# Mutating a nanobody against a helical face of an EscE/YscE/SsaE co-chaperone

The surface covered by this nanobody was formed by two helical stretches, with a hydrophobic patch in the middle and charged side chains around the rim. It belonged to an EscE/YscE/SsaE family co-chaperone of the type III secretion needle protein, from Gammaproteobacteria.

Target sequence: MTDKSKNDENIHLSTIEEQLIEDKDGSYRDQLLSQLFSEASRLKGLKDQGAAPEDFSKIDSLLTAVVAAMEVVDKSWKQHHGQSKA

Starting nanobody: QVQLQESGGGLVQAGGSLRLSCTTSGRTSSIGSISWFRQAPGEEREFVGAIILSSGSTYYADSVKGRFTISRDNAKNTFYLQMNSLKTEDTAVYYCAATRPDSPYGFLYAPYWGQGTQVTVSS

The predicted pose of the binder on its target:
């Protein structure tokens, strides 16, 4: 099947998870978290600079989503490497 | 129910160094991350940096990156902010803050705050 676009195009998350699985020392996890932190910082800065009221809700939602993504990256890494026994 | 107490503030010359301490009361198992904020007169509180307790990973605002370092005393419930190459723009009240264990990456909005310690950098 040459058109595996759904699997190949949506592989984005599974590729990240595969890389997190292979990421024994956490270098890939840290790279992802650093990128997400940079975006969260940018959004927080826009929010604190007094974004127009109509934009505030959108910026706050995006910031919340980026922070949630950081939680997911860390939890996924711990699931495969952290031996979540405690 | 975490209580936070900052100490170590004071007057220092530009280019100098100062170390702040954030002592936590209660169990550190009830803390996900510790972060530092600062507020200059007439300004909003500004994020400075954070440390994730479970991993030790640190994050810093661009304005302090390379000059400030967050660390933890593993024998005690104390977290440090080492401030080097201080500038007059670093003059502020510095606060430590904490997040819950289930949301350690929410440190930009940490819900628990200390009472603050004044840092004044003179030229």
């Amino acid at each position: 099947m040459t058109d595996k676009s759904k699997n190949d195009e949506n592989i984005h998350l599974s590729t990240i998870e595969e890389q997190l699985i292979e990421d024994k020392d956490g270098s890939y996890r840290d790279q992802l978290l650093s990128q997400l932190f940079s975006e969260a910082s940018r959004l927080k800065g826009l929010k604190d600079q007094g974004a127009a009221p109509e934009d505030f809700s959108k910026i706050d939602s995006l910031l919340t989503a980026v922070v949630a993504a950081m939680e997911v990256v860390d939890k996924s890494w711990k699931q495969h490497h952290g031996q979540s026994k405690a | 129910q975490v209580q936070l107490q900052e100490s170590g503030g004071g007057l220092v010359q530009a280019g100098g160094s100062l170390r702040l301490s954030c002592t936590t009361s209660g169990r550190t198992s009830s803390i996900g991350s510790i972060s530092w904020f600062r507020q200059a007169p007439g300004e909003e509180r500004e994020f400075v940096g954070a440390i994730i307790l479970s991993s030790g990973s640190t994050y810093y605002a661009d304005s302090v990156k390379g000059r400030f370092t967050i660390s933890r005393d593993n024998a005690k419930n104390t977290f440090y902010l080492q401030m080097n190459s201080l500038k007059t723009e670093d003059t502020a009240v510095y606060y430590c803050a904490a997040t819950r264990p289930d949301s350690p990456y929410g440190f930009l909005y940490a819900p628990y705050w200390g009472q603050g310690t004044q840092v004044t950098v003179s030229s």

Residues are numbered sequentially along each chain, not by an antibody scheme. In the starting model, the binder's F47 (framework), Y59 (CDR2) and F107 (CDR3) gathered around target F37. CDR3 supplied further packing through P104, Y105, L108 and Y109, while S54 in CDR2 hydrogen-bonded to target K78.

Every structure and every effect on binding came from computational prediction, not measurement. Each mutant was built on and compared with the best design up to that point, called the baseline.

## Y105F

Y105F reduced predicted binding. The tyrosine had lain against target L33, M70, E71 and D74, with a backbone hydrogen bond to E71. Phenylalanine kept all of this, although the binder shifted on the target. The hydroxyl may have helped set the pose, but the contacts alone did not explain the loss.

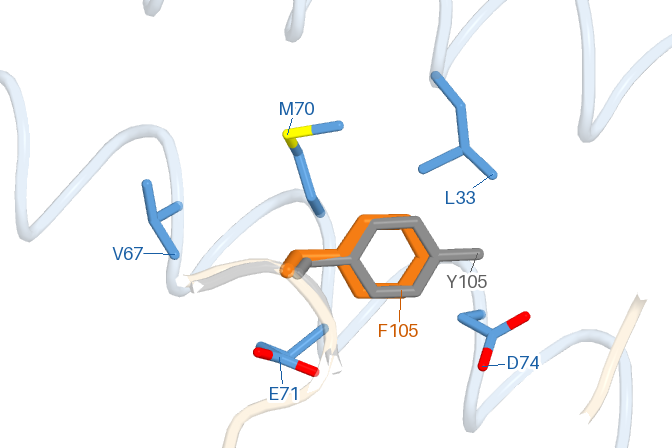
Y105F, with the old side chain in gray, the new one in orange, and target L33, V67, M70, E71 and D74 in blue. In every panel, a dashed line is a polar contact in that particular model; some don't hold up in repeat predictions, and the text doesn't count them.

## Y105I

The Y105I mutant underperformed badly in silico. Tyrosine had bridged the two helical stretches, from target L33 to M70 and E71, whereas with isoleucine the binder could not be placed reliably. A short, β-branched side chain probably could not cover the same ground as a flat ring.

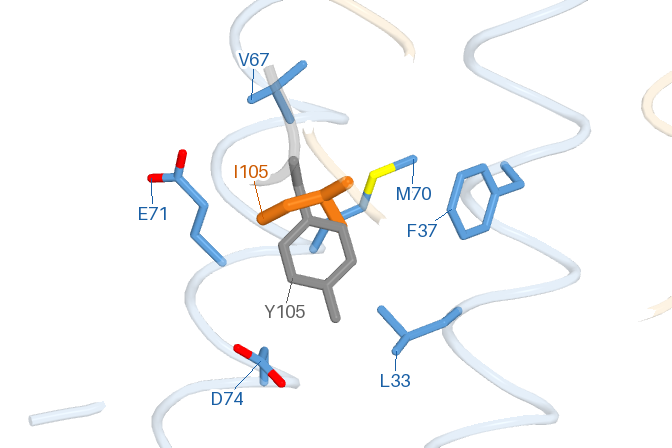
Y105I with target L33, F37, V67, M70, E71 and D74.

## F107M

F107M was computed to be strongly unfavorable. The binder's phenylalanine had rested on target F37, and the methionine mutant gave no trustworthy complex. Methionine is hydrophobic too, so the result suggested a need for the rigid shape of the ring.

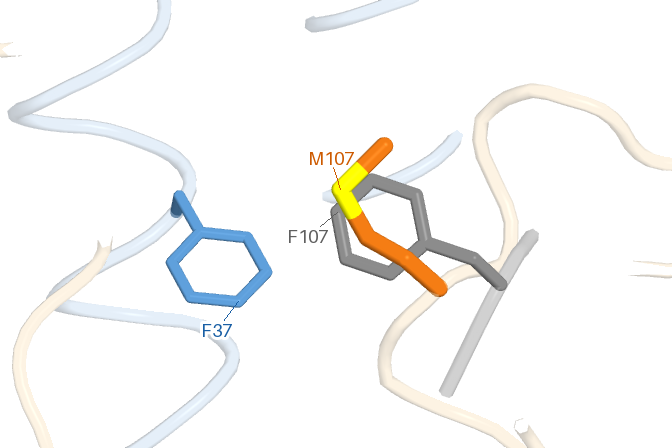
F107M beside target F37.

## Y105G

Predicted binding fell sharply with Y105G. Glycine removed the whole side chain that had met target L33, M70, E71 and D74, and the binding mode became uncertain. Added flexibility in CDR3 may have compounded the lost packing.

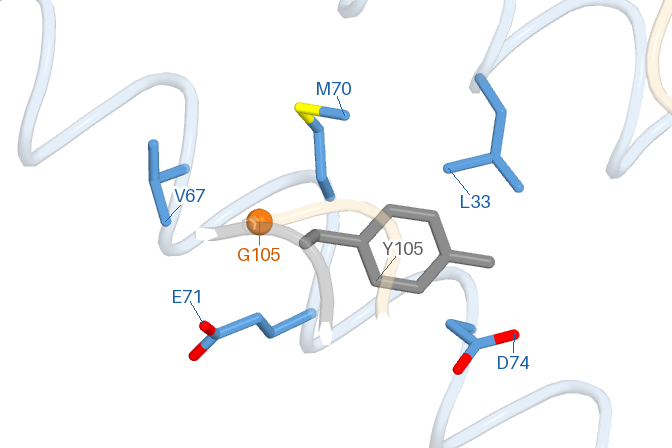
Y105G with target L33, V67, M70, E71 and D74.

## Y59V

In CDR2, Y59V fell far short of the baseline in silico. Y59 had been part of the aromatic cluster around target F37, and no dependable pose emerged with valine, which was probably too short to fill that place.

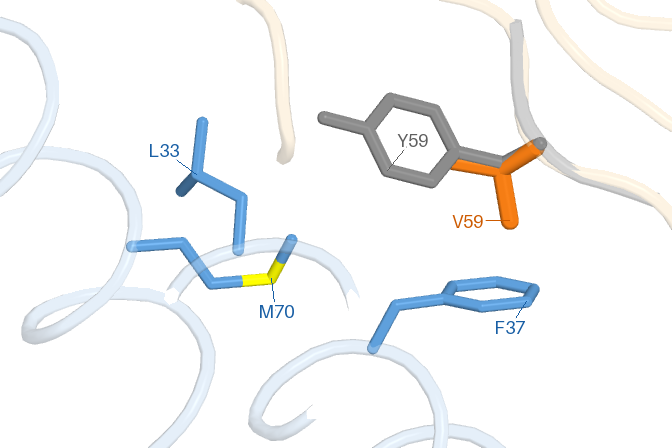
Y59V laid onto the earlier design's pose, with target L33, F37 and M70.

## Y59M

Y59M greatly reduced predicted binding. Methionine still reached target F37 and also touched M70, but target E71 lost both its packing with binder P104 and its backbone hydrogen bond with Y105. The ring at position 59 may therefore have helped seat CDR3 as well as making its own contact.

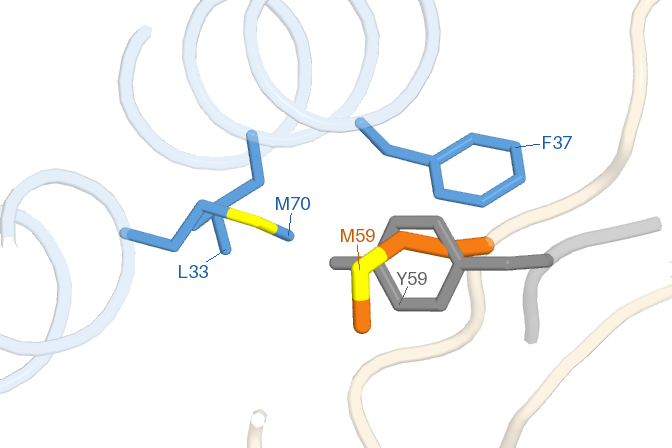
Y59M with target L33, F37 and M70.

## L108W

L108W outperformed the starting design in silico and became the baseline. Leucine had contacted target A40 and K44; tryptophan kept both and extended to F37 and V67. The broad indole thus spanned both helical stretches, a plausible source of the gain. The improvement came even though the binder's framework E44 now sat near target D48, a pairing of like charges.

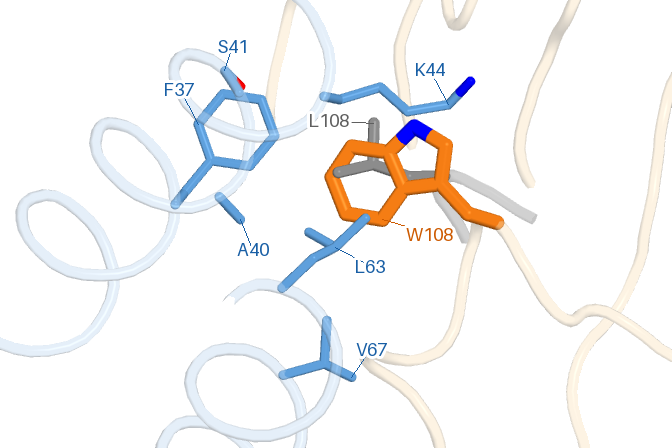
L108W with target F37, A40, S41, K44, L63 and V67.

## S57D

On the L108W baseline, S57D was computed to be highly unfavorable. This CDR2 serine had only grazed target D30, and with aspartate the complex could not be modelled with confidence. Repulsion between neighboring carboxylates was the likely cause.

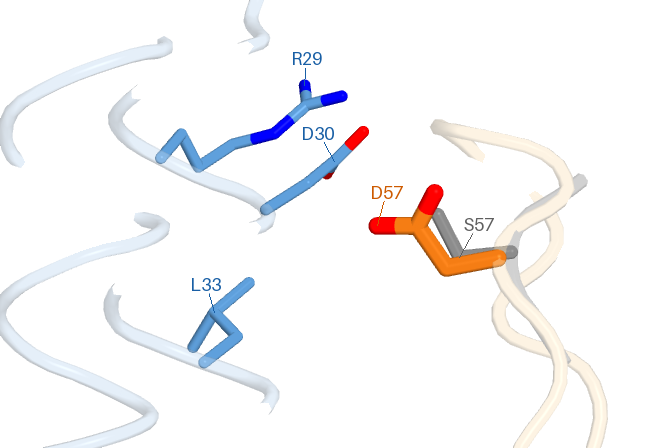
S57D superposed on the earlier design's pose, with target R29, D30 and L33.

## Y59D

Y59D underperformed by a wide margin in silico. In this baseline the tyrosine lay against both target L33 and F37, and the mutant had no well-defined position. Aspartate would give up that packing and bring a charge, costly to desolvate, up to a hydrophobic surface.

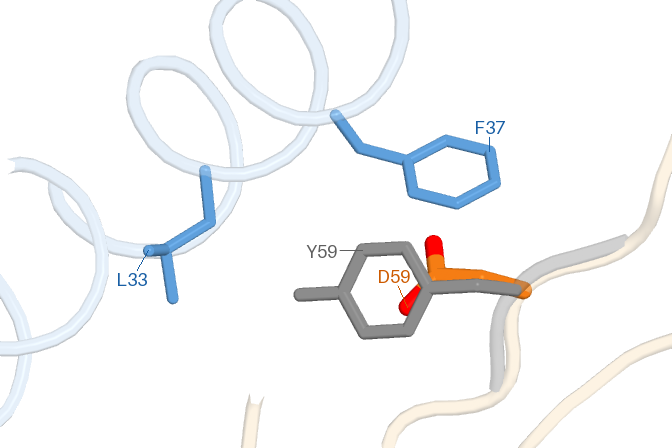
Y59D laid onto the earlier design's pose, with target L33 and F37.

## Y109K

Predicted binding was essentially unchanged by Y109K, and the mutation was not carried forward. Y109, which had started out against target L63 and V67, hydrogen-bonded to T64 in this baseline. Lysine made no persistent contact with the target, so that bond appeared dispensable.

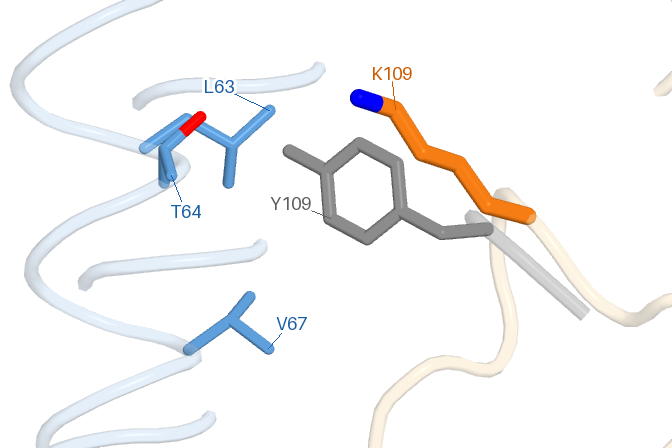
Y109K with target L63, T64 and V67.

## Y109L

Y109L caused a large drop in predicted binding. Like lysine, leucine lost the bond to target T64 and found no stable partner, so that loss could hardly explain the difference between them. Here, however, binder W108 also came away from target V67. Leucine may have done its harm by disturbing its neighbor.

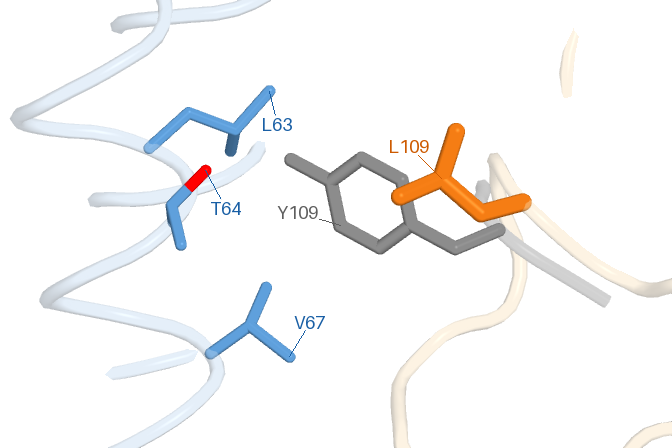
Y109L with target L63, T64 and V67.

## W108D

W108D was computed to be very unfavorable. Where the indole had covered target F37, A40, K44 and V67, aspartate merely brushed K44. Elsewhere, binder Y59 left target L33, and hydrogen bonds were lost from binder S54 to target K78 and from binder Y105 to target D74. Such scattered losses suggested that W108 steadied the interface as a whole.

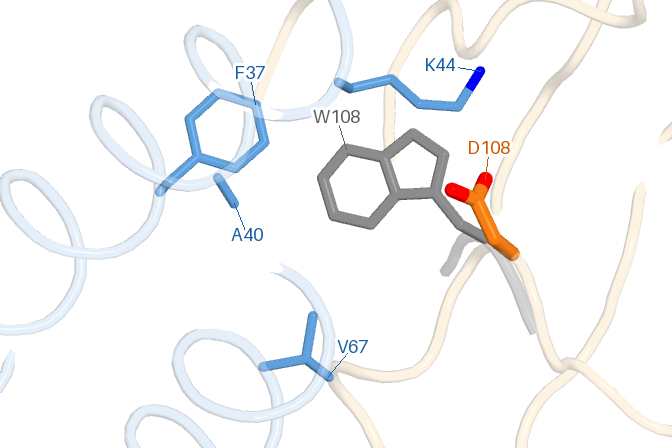
W108D with target F37, A40, K44 and V67.

## P104K

The P104K mutant severely underperformed in silico. Proline had made only glancing contact with target E71 and D74, and lysine formed no lasting interaction with these acids or anything else on the target. The binder moved, breaking its S54 and Y105 hydrogen bonds to target K78 and D74, respectively. Proline's value probably lay in constraining the CDR3 backbone.

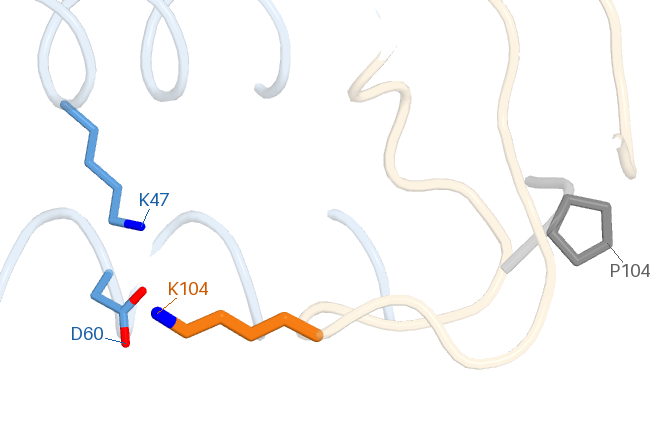
P104K with the old binder laid onto the new pose, alongside target K47 and D60.

## F107Y

F107Y strongly reduced predicted binding. Adding just a hydroxyl to the ring that had leaned on target F37 left the binder without a reliable placement. The site may have had neither room nor a hydrogen-bonding partner for a polar tip. Together with F107M, this pointed to a specific preference for phenylalanine.

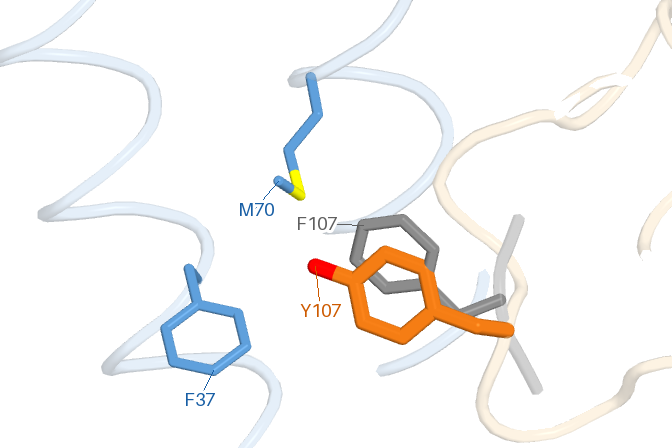
F107Y with target F37 and M70.

## Y105W

Y105W was far less favorable than the baseline in the calculations. Tryptophan retained the packing against target L33, M70 and E71, but lost the backbone hydrogen bond to E71 and both packing and hydrogen bonding with D74. The larger ring apparently suited the hydrophobic surface without reproducing tyrosine's polar geometry.

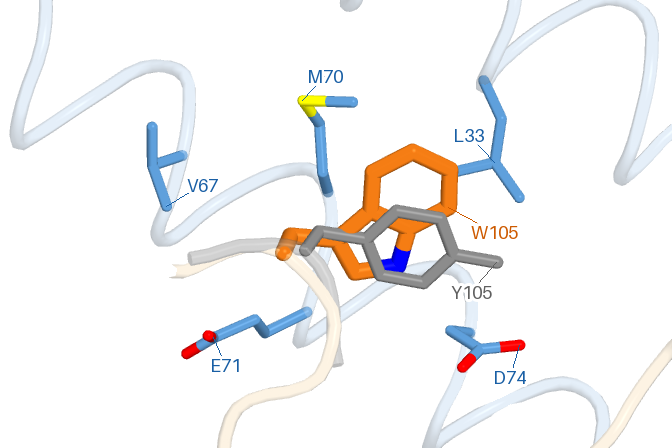
Y105W with target L33, V67, M70, E71 and D74.

## Y105H

With Y105H, predicted binding was much reduced. Tyrosine had covered target L33 and M70 while bonding to E71 and D74, but histidine yielded no convincing pose. Although aromatic and able to hydrogen-bond, imidazole was probably too short and polar for this site.

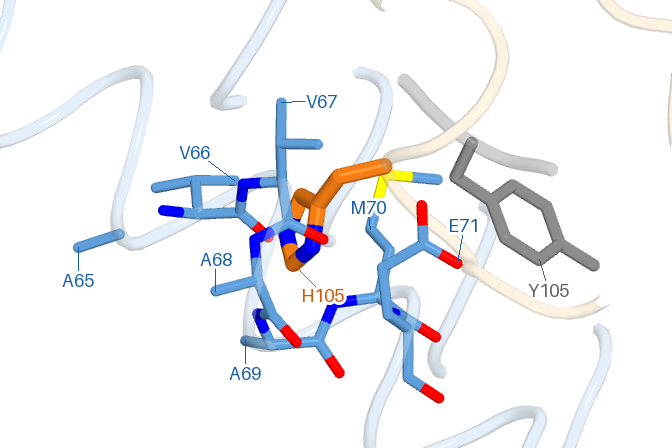
Y105H superposed on the earlier design's pose, with target residues A65 through E71.

## W108I

W108I underperformed heavily in silico. Isoleucine touched target A40 and K44, as the original leucine had, but gave up F37 and V67. The hydrogen bond from binder Y105 to target D74 also disappeared. Hydrophobicity alone seemed insufficient without the reach of the indole.

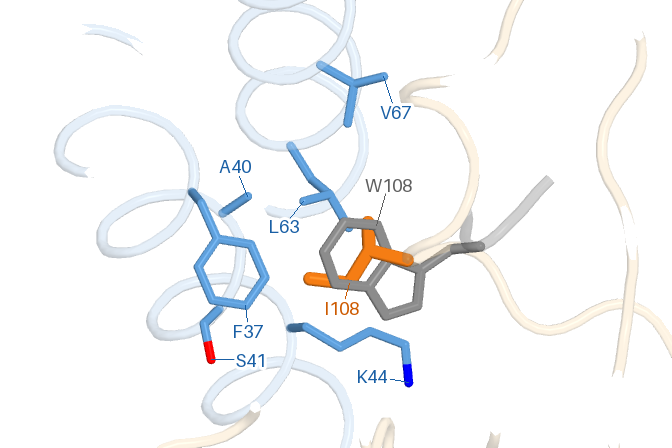
W108I with target F37, A40, S41, K44, L63 and V67.

## Y105S

Y105S was computed to be deeply unfavorable. Without the ring that had lain across target L33, M70, E71 and D74, the modelled complex was unreliable. Serine retained a hydroxyl, but presumably held it too near the backbone to stand in for tyrosine's.

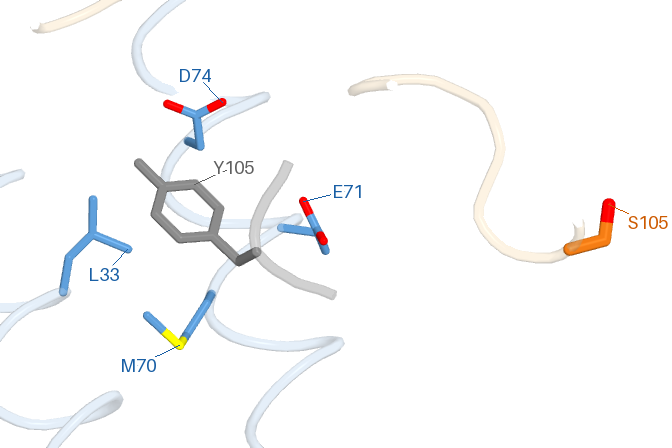
Y105S laid onto the earlier design's pose, with target L33, M70, E71 and D74.

## S103K

S103K improved predicted binding and was kept. This CDR3 serine had scarcely reached target E71, whereas the longer lysine packed against it. A positive charge should also suit this acidic rim, although no salt bridge was identified and any electrostatic benefit remained an inference.

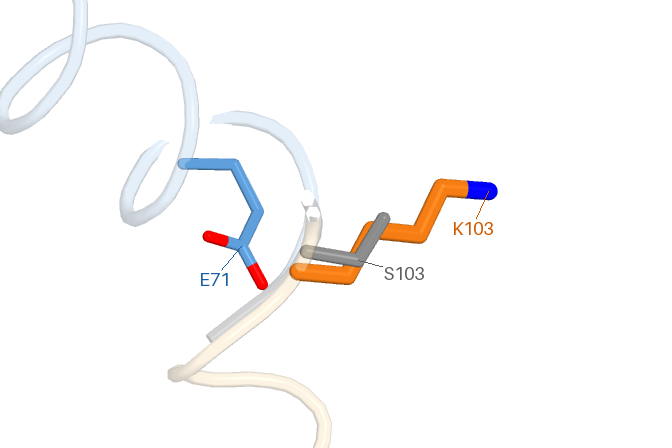
S103K beside target E71.

## The S103K/L108W design

The best design overall carried S103K/L108W. It outperformed the starting nanobody in silico, and its interface was predicted with confidence.

Final sequence: QVQLQESGGGLVQAGGSLRLSCTTSGRTSSIGSISWFRQAPGEEREFVGAIILSSGSTYYADSVKGRFTISRDNAKNTFYLQMNSLKTEDTAVYYCAATRPDKPYGFWYAPYWGQGTQVTVSS

In this model, binder S57 hydrogen-bonded to target D30, binder G106 made a backbone hydrogen bond with target E71, and binder Y109 rested on target V67. The binder's E44 remained against target D48, a possible repulsion that no mutant addressed.

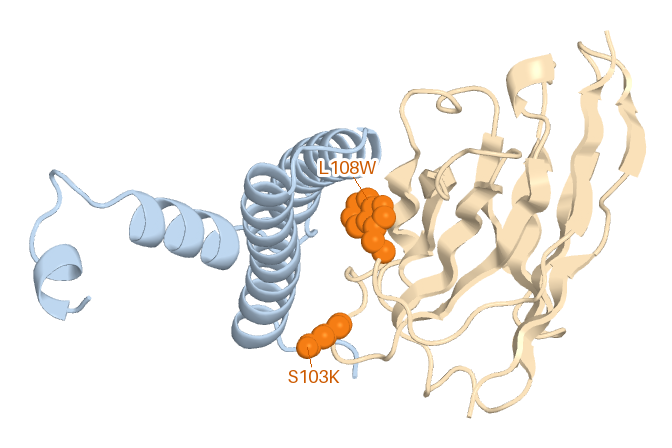
The final complex, with the target in pale blue, the binder in pale orange and the S103K/L108W side chains as orange spheres.

## What this target wants from a binder

The predictions favored aromatic side chains over the hydrophobic center, each of a particular shape. Binder Y59 and F107, along with the untested F47, surrounded target F37. Tryptophan at binder position 108 linked target A40 and K44 to F37 and V67. Position 105 did best with tyrosine, which could cover target L33 and M70 while hydrogen-bonding to D74; phenylalanine was the least damaging substitute.

Around the rim, the models preferred a binder with lysine at 103 against target E71, proline at 104, and serine over aspartate at 57 beside target D30. Position 109 accepted tyrosine or lysine, but not leucine.

The changes predicted to be worth avoiding were smaller or aliphatic replacements for the central rings, extra bulk at 105 or a hydroxyl at 107, carboxylates facing hydrophobic or acidic parts of the target, and exchanging the CDR3 proline for lysine.